# Reshaping a nanobody interface with dihydroorotase

An aspartate projects from a short helix of a Flavobacteriaceae dihydroorotase, and the second binding loop (CDR2) of a designed nanobody gathers around it. Nearby, CDR1 pairs with a target strand, while CDR3 reaches across the neighboring surface.

Target sequence: MKTTIFTLLMCCFLSFSNYSQIASDQVKVGDTFTIAKVKMDNYEHIKFPRKNFIIKRGGIATYQNIVNQKVEITSLEEKKDGKIEATIQLKNGKYFFKSHKYIKVNLDEALKEKELI

Starting nanobody: DVQLVESGGGLVQAGGSLRLSCAASGFTVSRVVTYWGRQAPGKGREWVSGITLRGRYTFYASSVKGRFTISRDNAKNTLYLQMNNLKPEDTALYYCATNVAPQDWDRSVHQYWGQGTQVTVSS

Folding the sequences together gives this model.
């Protein structure tokens, strides 16, 4: 009785542990995603630059032309904490905010929290 | 710093096999994405095959799926491409490539590739 219950719990635990890496572990350079609309344009895992950096480079700090736009993965690197950092660019050939060609993304969290879809 | 050296190309008859190697230095192939591409004469670059950073998933262009197999030896910092059942349309300069994120996240992604190794498939 007790041994059977313990074995079932161990199987469920192992299955749960594997789910957290599947989405980001399947991503390659050239893959396309969409920047989702998030509350108040508050992206936690797409590392958009701060407004003062955008303006310093002559850009326009508005999300109007970024939300719902398609992006392409341009680089992938595993960081020391084991998480994957990606770099993205707009597929339409334009710069983010007219100032930044590439944006860094915490890919695992951005996919999990649906900031990239 | 970053260097990619391809080898294993040559002339082979249709239906034949070749194994390409890509020796990398200046970075670790399991930590920075590395992949195979090719360029046929007079054509643009074509992505051929990739492997995920942890090595669990492999990807192939539809034109080579089922015939080509990518693999990686982390101890040797080397990427491989096993090419079976080669066709004349596989004739190209084969190269491995890596994309390195910029130090300044707003400037450029640097794509590094080697000189390539020529694969020529005769009928």
């Amino acid at each position: 009785m007790k041994t059977t219950i313990f074995t079932l719990l161990m199987c469920c635990f192992l299955s749960f542990s594997n789910y957290s890496q599947i989405a980001s572990d399947q991503v390659k350079v050239g893959d396309t995603f969409t920047i989702a609309k998030v509350k108040m344009d508050n992206y936690e895992h797409i590392k958009f630059p701060r407004k003062n950096f955008i303006i310093k480079r002559g850009g326009i700090a508005t999300y109007q032309n970024i939300v719902n736009q398609k992006v392409e993965i341009t680089s992938l690197e595993e960081k020391k904490d084991g998480k994957i950092e990606a770099t993205i660019q707009l597929k339409n050939g334009k710069y983010f905010f007219k100032s930044h060609k590439y944006i860094k993304v915490n890919l695992d969290e951005a996919l999990k929290e649906k900031e990239l879809i | 710093d970053v260097q990619l050296v391809e080898s294993g190309g040559g002339l082979v008859q249709a239906g034949g096999s070749l194994r390409l190697s890509c020796a990398a230095s200046g970075f670790t192939v399991s930590r920075v994405v590395t992949y195979w591409g090719r360029q046929a004469p007079g054509k643009g670059r074509e992505w051929v095959s990739g492997i995920t950073l942890r090595g669990r998933y492999t990807f192939y262009a539809s034109s080579v799926k089922g015939r080509f197999t990518i693999s990686r030896d982390n101890a040797k910092n080397t990427l491989y491409l096993q090419m079976n059942n080669l066709k004349p349309e596989d004739t190209a300069l084969y190269y491995c490539a890596t994309n390195v994120a910029p130090q300044d996240w707003d400037r450029s992604v640097h794509q590094y590739w080697g000189q390539g190794t020529q694969v020529t498939v005769s009928s």

Structures and binding changes alike come from computer predictions, not from experiments. Numbering is sequential along each chain and follows no antibody scheme. Each candidate is made from the working design, the best so far, and is compared with it.

## CDR1 and the target strand

The first replacement is R31E. Binder R31 forms a backbone-to-backbone hydrogen bond with target E78. Reversing its charge is predicted to destabilize the complex greatly, and the nanobody can no longer be placed with confidence. Glutamate could make the same backbone bond, so the side chain is the likely cause, perhaps through repulsion from target E77 and E78. R31 stays.

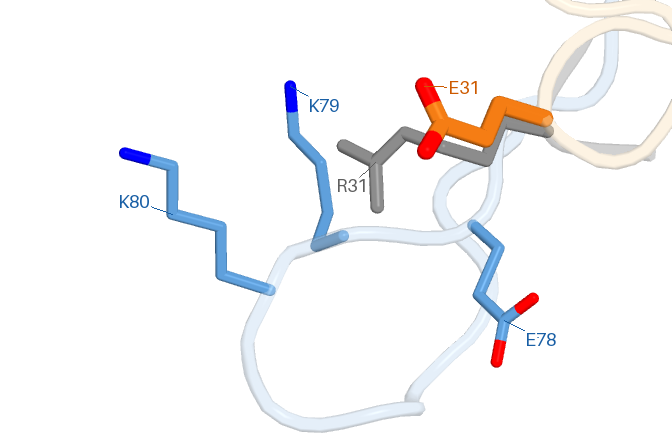
R31E, laid onto the earlier design's pose near target E78, K79 and K80, with the old side chain gray, the new one orange and target residues blue. Dashes in these pictures mark polar contacts in a single prediction; the description keeps to bonds found in a majority of the models.

## CDR2 at the helix, CDR3 at an arginine

F59L changes a CDR2 phenylalanine that rests against target K28. It is computed to be unfavorable and is dropped. No reliable binding geometry emerges, but a flat ring may cover the hydrocarbon stem of lysine better than a branched leucine can.

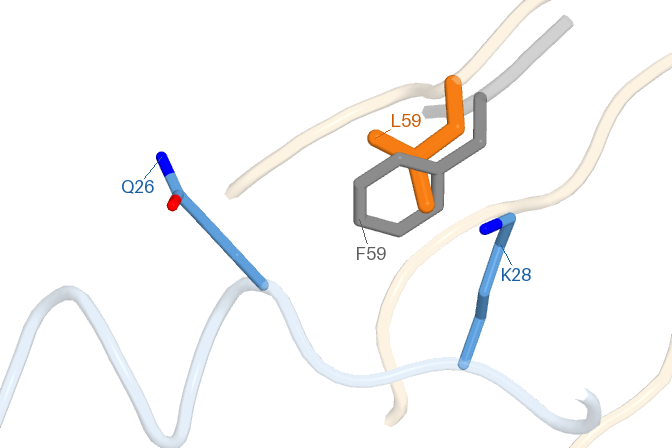
F59L beside target Q26 and K28.

Binder R56 makes a salt bridge with the helix aspartate, target D25, and R56G removes that side chain. Predicted stability is about the same, so the working design stands. Glycine keeps no lasting contact with the target. An exposed salt bridge often adds little, since both charges give up water to form it, and that may apply here.

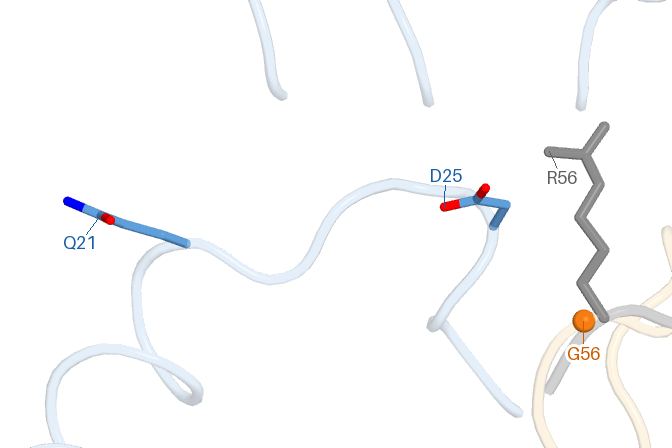
R56G near target Q21 and D25.

In CDR3, D106N neutralizes an aspartate paired with target R57. The computed effect is neutral, and D106 is retained. Asparagine only grazes the arginine, and binder W105 loses contact with target F53, suggesting that neither interaction contributes much.

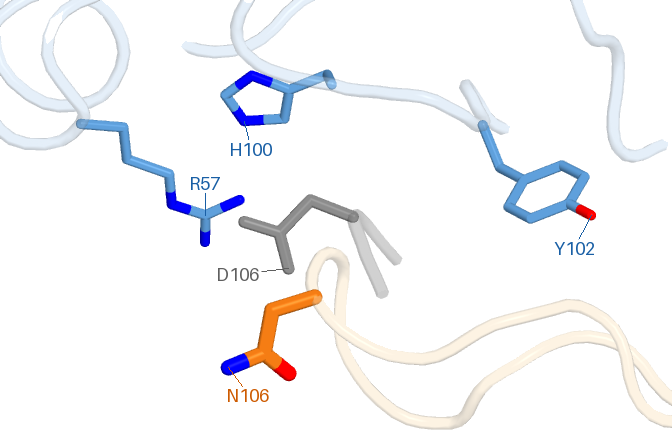
D106N with target R57, H100 and Y102.

Back in CDR2, T52G strips away a threonine side chain lying against target D25. This is predicted to stabilize the complex, and the candidate becomes the working design. Glycine hardly reaches the aspartate, so its own contacts do not explain the gain. It may relieve crowding or let the loop bend more comfortably around the helix.

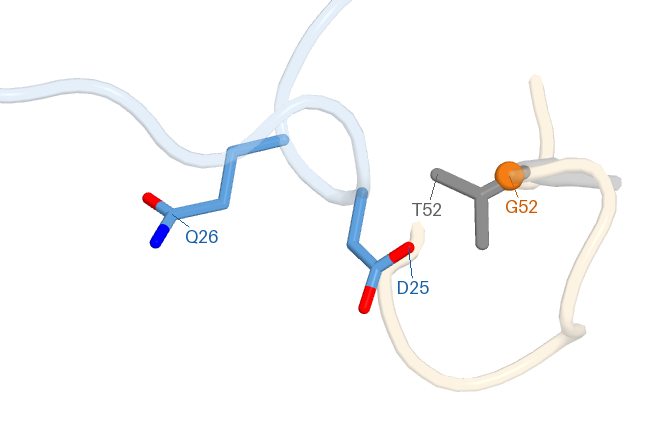
T52G next to target D25 and Q26.

## The base of CDR3 and the flank of CDR2

N99L substitutes a hydrophobic side chain for an asparagine that hydrogen-bonds to the backbone of target T74 and leans on target S75. The replacement is computed to be strongly unfavorable and is set aside. Leucine contacts target V29 instead. Though similar in size to asparagine, it has no polar group, and it probably leaves the target backbone without a partner.

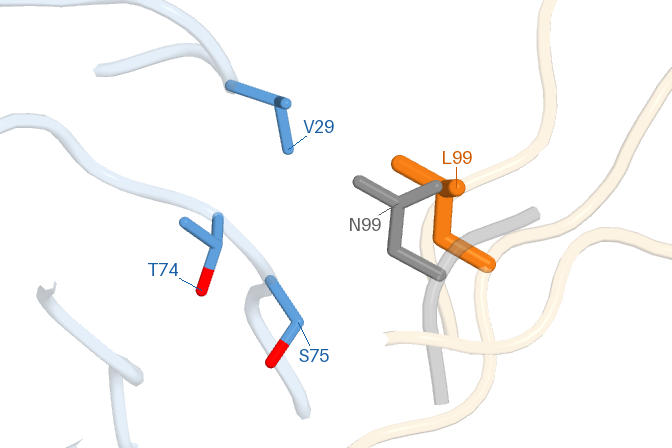
N99L among target V29, T74 and S75.

Binder Y57 lies across target D25 and Q26, and Y57H gives it a smaller ring. The predicted stability of the complex hardly moves, so tyrosine remains. Histidine covers the same residues, while binder R56 loses its salt bridge to target D25, again suggesting that this bridge is dispensable.

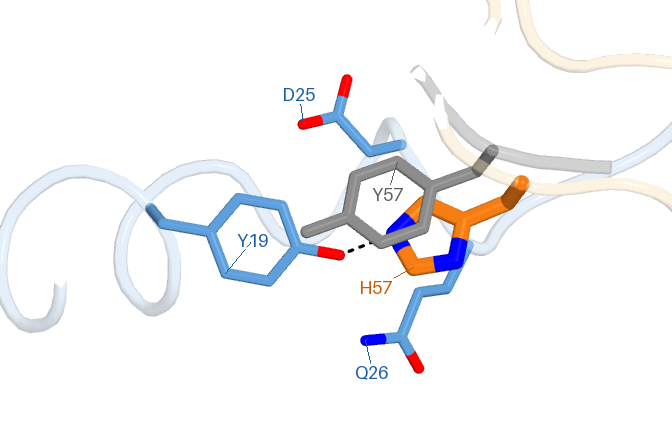
Y57H with target Y19, D25 and Q26.

Y57V puts a short, branched side chain in place of that same helix-facing tyrosine. It too is computed to be neutral and is not carried forward. Valine still meets target D25 and Q26, although binder R54 gives up a hydrogen bond to the backbone of target G82. Contact here apparently does not require a ring.

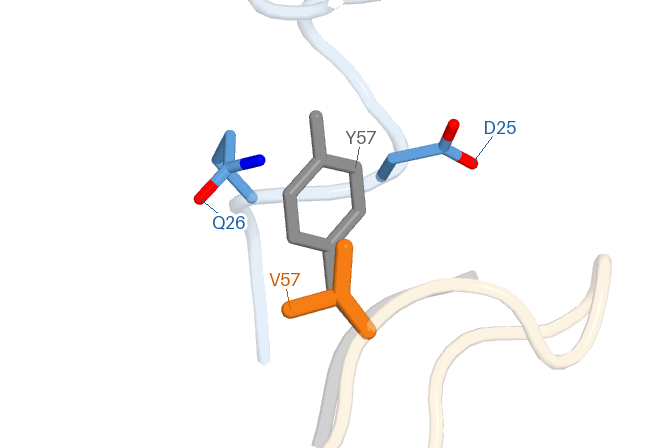
Y57V against target D25 and Q26.

## Around the charged residues of CDR3 and CDR2

The next candidate combines W105D and V109A. Binder W105 sits against target F53, and binder V109 against target T74 and Y102. Together the replacements are predicted to leave stability about unchanged, and neither is kept. The new aspartate forms a salt bridge with target R57, while alanine has no persistent contact. The bridge may offset lost packing, or all these interactions may be minor.

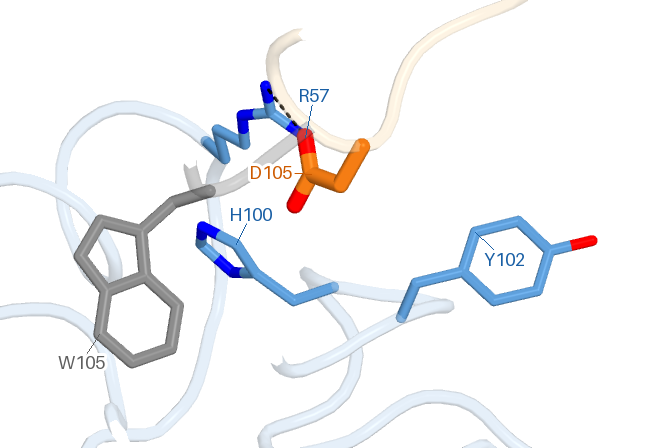
W105D near target R57, H100 and Y102, with the old binder laid onto the new pose.

D104E lengthens a binder acid that only brushes target K104. The computed result is neutral, leaving D104 in place. Glutamate makes equally faint contact, so its extra reach seems to buy no firm charge pair.

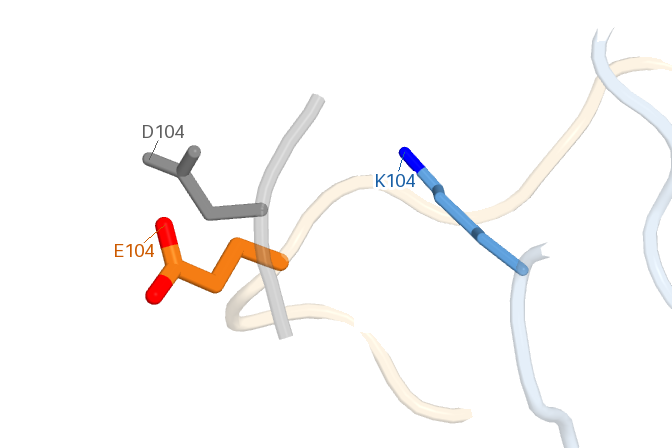
D104E beside target K104.

R56M exchanges the arginine paired with target D25 for a long, uncharged side chain. Again no real change in stability is predicted, and R56 stays. Methionine rests on the aspartate, which now takes hydrogen bonds from the backbones of binder L53, R54 and M56. Binder R54 also trades its own salt bridge to that aspartate for packing. The loop appears to have several comparable ways of holding target D25.

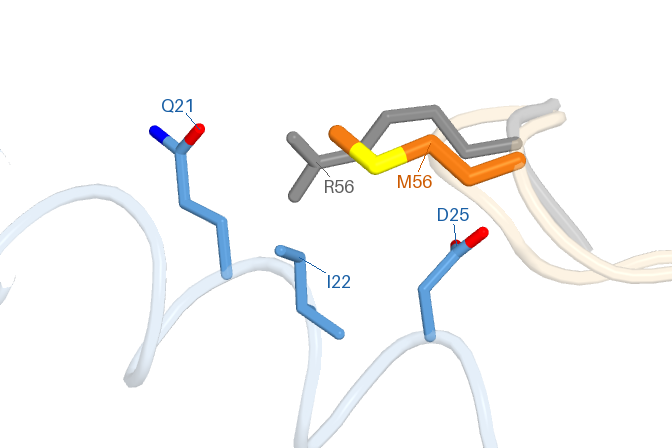
R56M with target Q21, I22 and D25.

R107G removes a CDR3 arginine that sits close to target R57. The replacement is computed to be favorable and joins T52G in the working design. Glycine just skims target Y102. Elsewhere, binder R54 gains packing with target D25 and a salt bridge to target E78, while binder V109 parts from target T74. Relief of repulsion between the positive charges is a likely reason, though the new CDR2 contacts may also help.

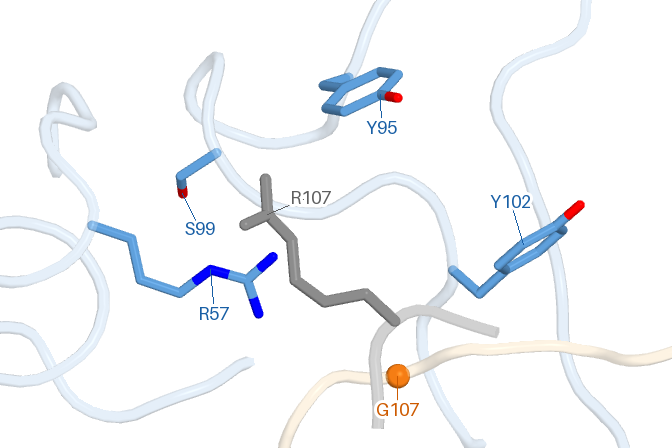
R107G near target R57, Y95, S99 and Y102.

## The face of the target strands

Binder A101 lightly touches target S75, E77, T87 and K104, and A101E adds both length and charge there. A large destabilization of the complex is predicted, so alanine is kept. The candidate has no trustworthy pose. Glutamate may be too big for the space or be repelled by target E77, despite the nearby lysine.

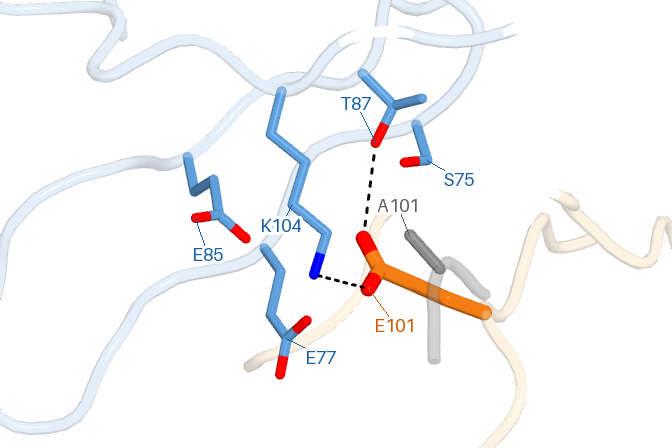
A101E among target S75, E77, E85, T87 and K104.

N99Q extends by one carbon the asparagine that bonds to the backbone of target T74 and contacts target S75. This is computed to be highly unfavorable, and N99 stays. How the candidate would sit on the target is uncertain. Since leucine keeps roughly the size and glutamine keeps the amide, their shared outcome suggests that the position needs both.

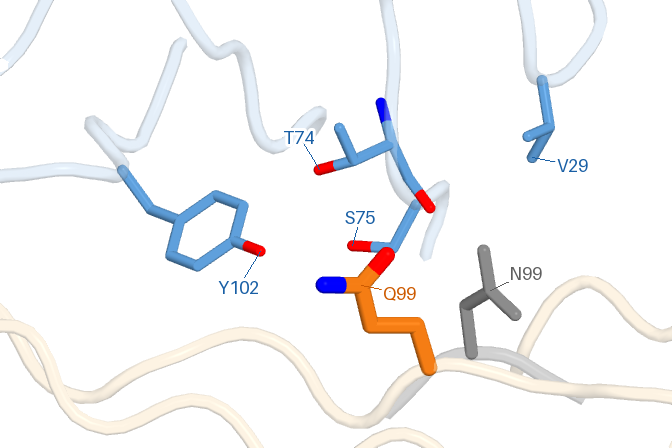
N99Q with target V29, T74, S75 and Y102.

L53K and V109Y come together. Binder L53 nestles among target L76, E77, E78 and I84, while binder V109 now touches target T87 and Y102. The pair is predicted to destabilize the complex severely and is discarded. Lysine loses the leucine's packing and makes only a backbone hydrogen bond with target E78, and tyrosine lies against target S75, T87 and Y102.

The nanobody also shifts. Its Y35 picks up target K28 and V29, its V33 loses packing with target V29 and S75, and its R54 loses a hydrogen bond to target S24. A charge in a partly hydrophobic niche could be responsible, as could the bulk of tyrosine; this candidate cannot separate them.

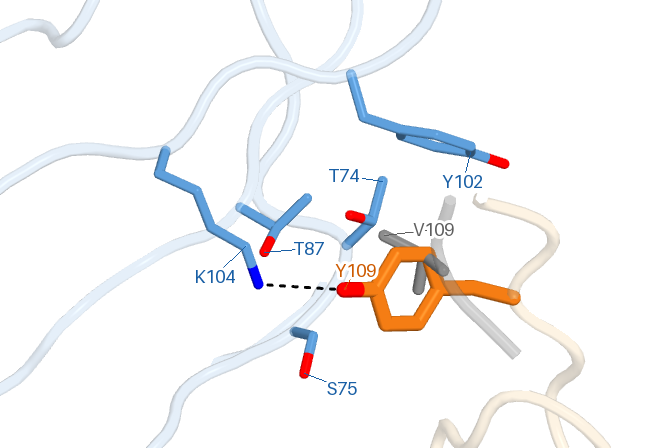
V109Y with target T74, S75, T87, Y102 and K104.

V100Q and S108E both alter CDR3, where V100 has no consistent target contact and S108 only grazes target Y102. The combination is predicted to stabilize the complex, and both replacements are adopted. Glutamine brushes target S75, glutamate stays at the fringe of target Y102, and binder V109 regains target T74. Such light contacts do not clearly explain the gain. The loop may settle better, but neither replacement can be credited alone.

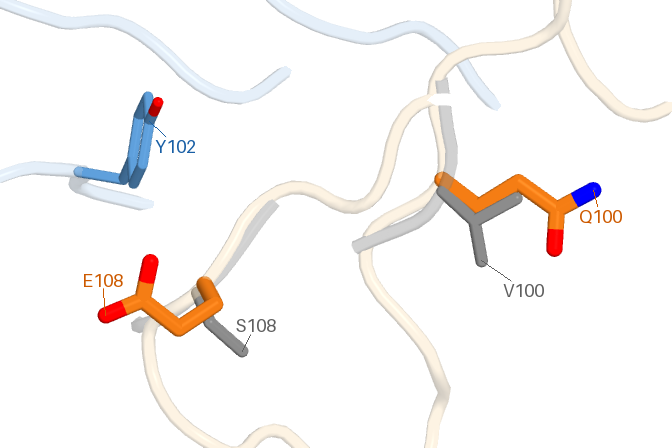
S108E and V100Q with target Y102.

## The whole interface

The best design carries T52G, V100Q, R107G and S108E, and its complex is predicted to be far more stable than the starting one, with a confidently modelled interface.

Final nanobody: DVQLVESGGGLVQAGGSLRLSCAASGFTVSRVVTYWGRQAPGKGREWVSGIGLRGRYTFYASSVKGRFTISRDNAKNTLYLQMNNLKPEDTALYYCATNQAPQDWDGEVHQYWGQGTQVTVSS

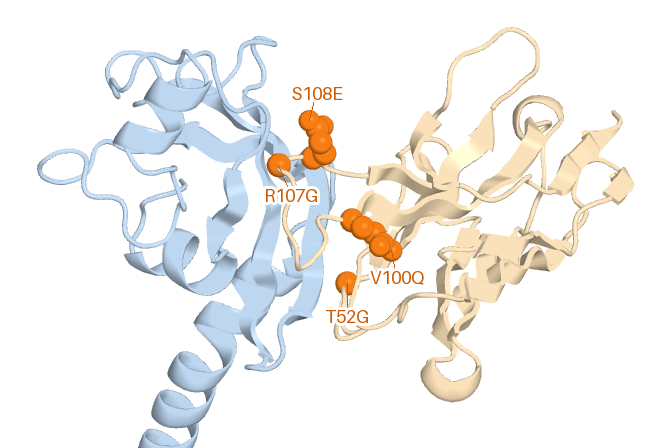
The whole final complex, with the target pale blue, the binder pale orange and side chains that differ from the start as orange spheres.

The predictions favor a binder that grips the target strand from T74 to E78. Binder R31 and V33 pair with its backbone, N99 supplies a short amide to target T74, and L53 provides hydrophobic packing against target L76 and I84. Binder F59 is preferred over leucine against target K28, and a small, uncharged residue suits binder position 101. Binder W105 and V109 cover target T87 and Y102, although replacing them together with aspartate and alanine is tolerated in an earlier design.

Around target D25, the predictions favor glycine at binder position 52. Binder R54, R56 and Y57 contact the helix, with considerable freedom of side chain at 56 and 57. In CDR3, they favor glycine over arginine at 107, near target R57, and Q100 together with E108. They argue against glutamate at binder positions 31 or 101, a longer or nonpolar side chain at 99, and lysine at 53 combined with tyrosine at 109.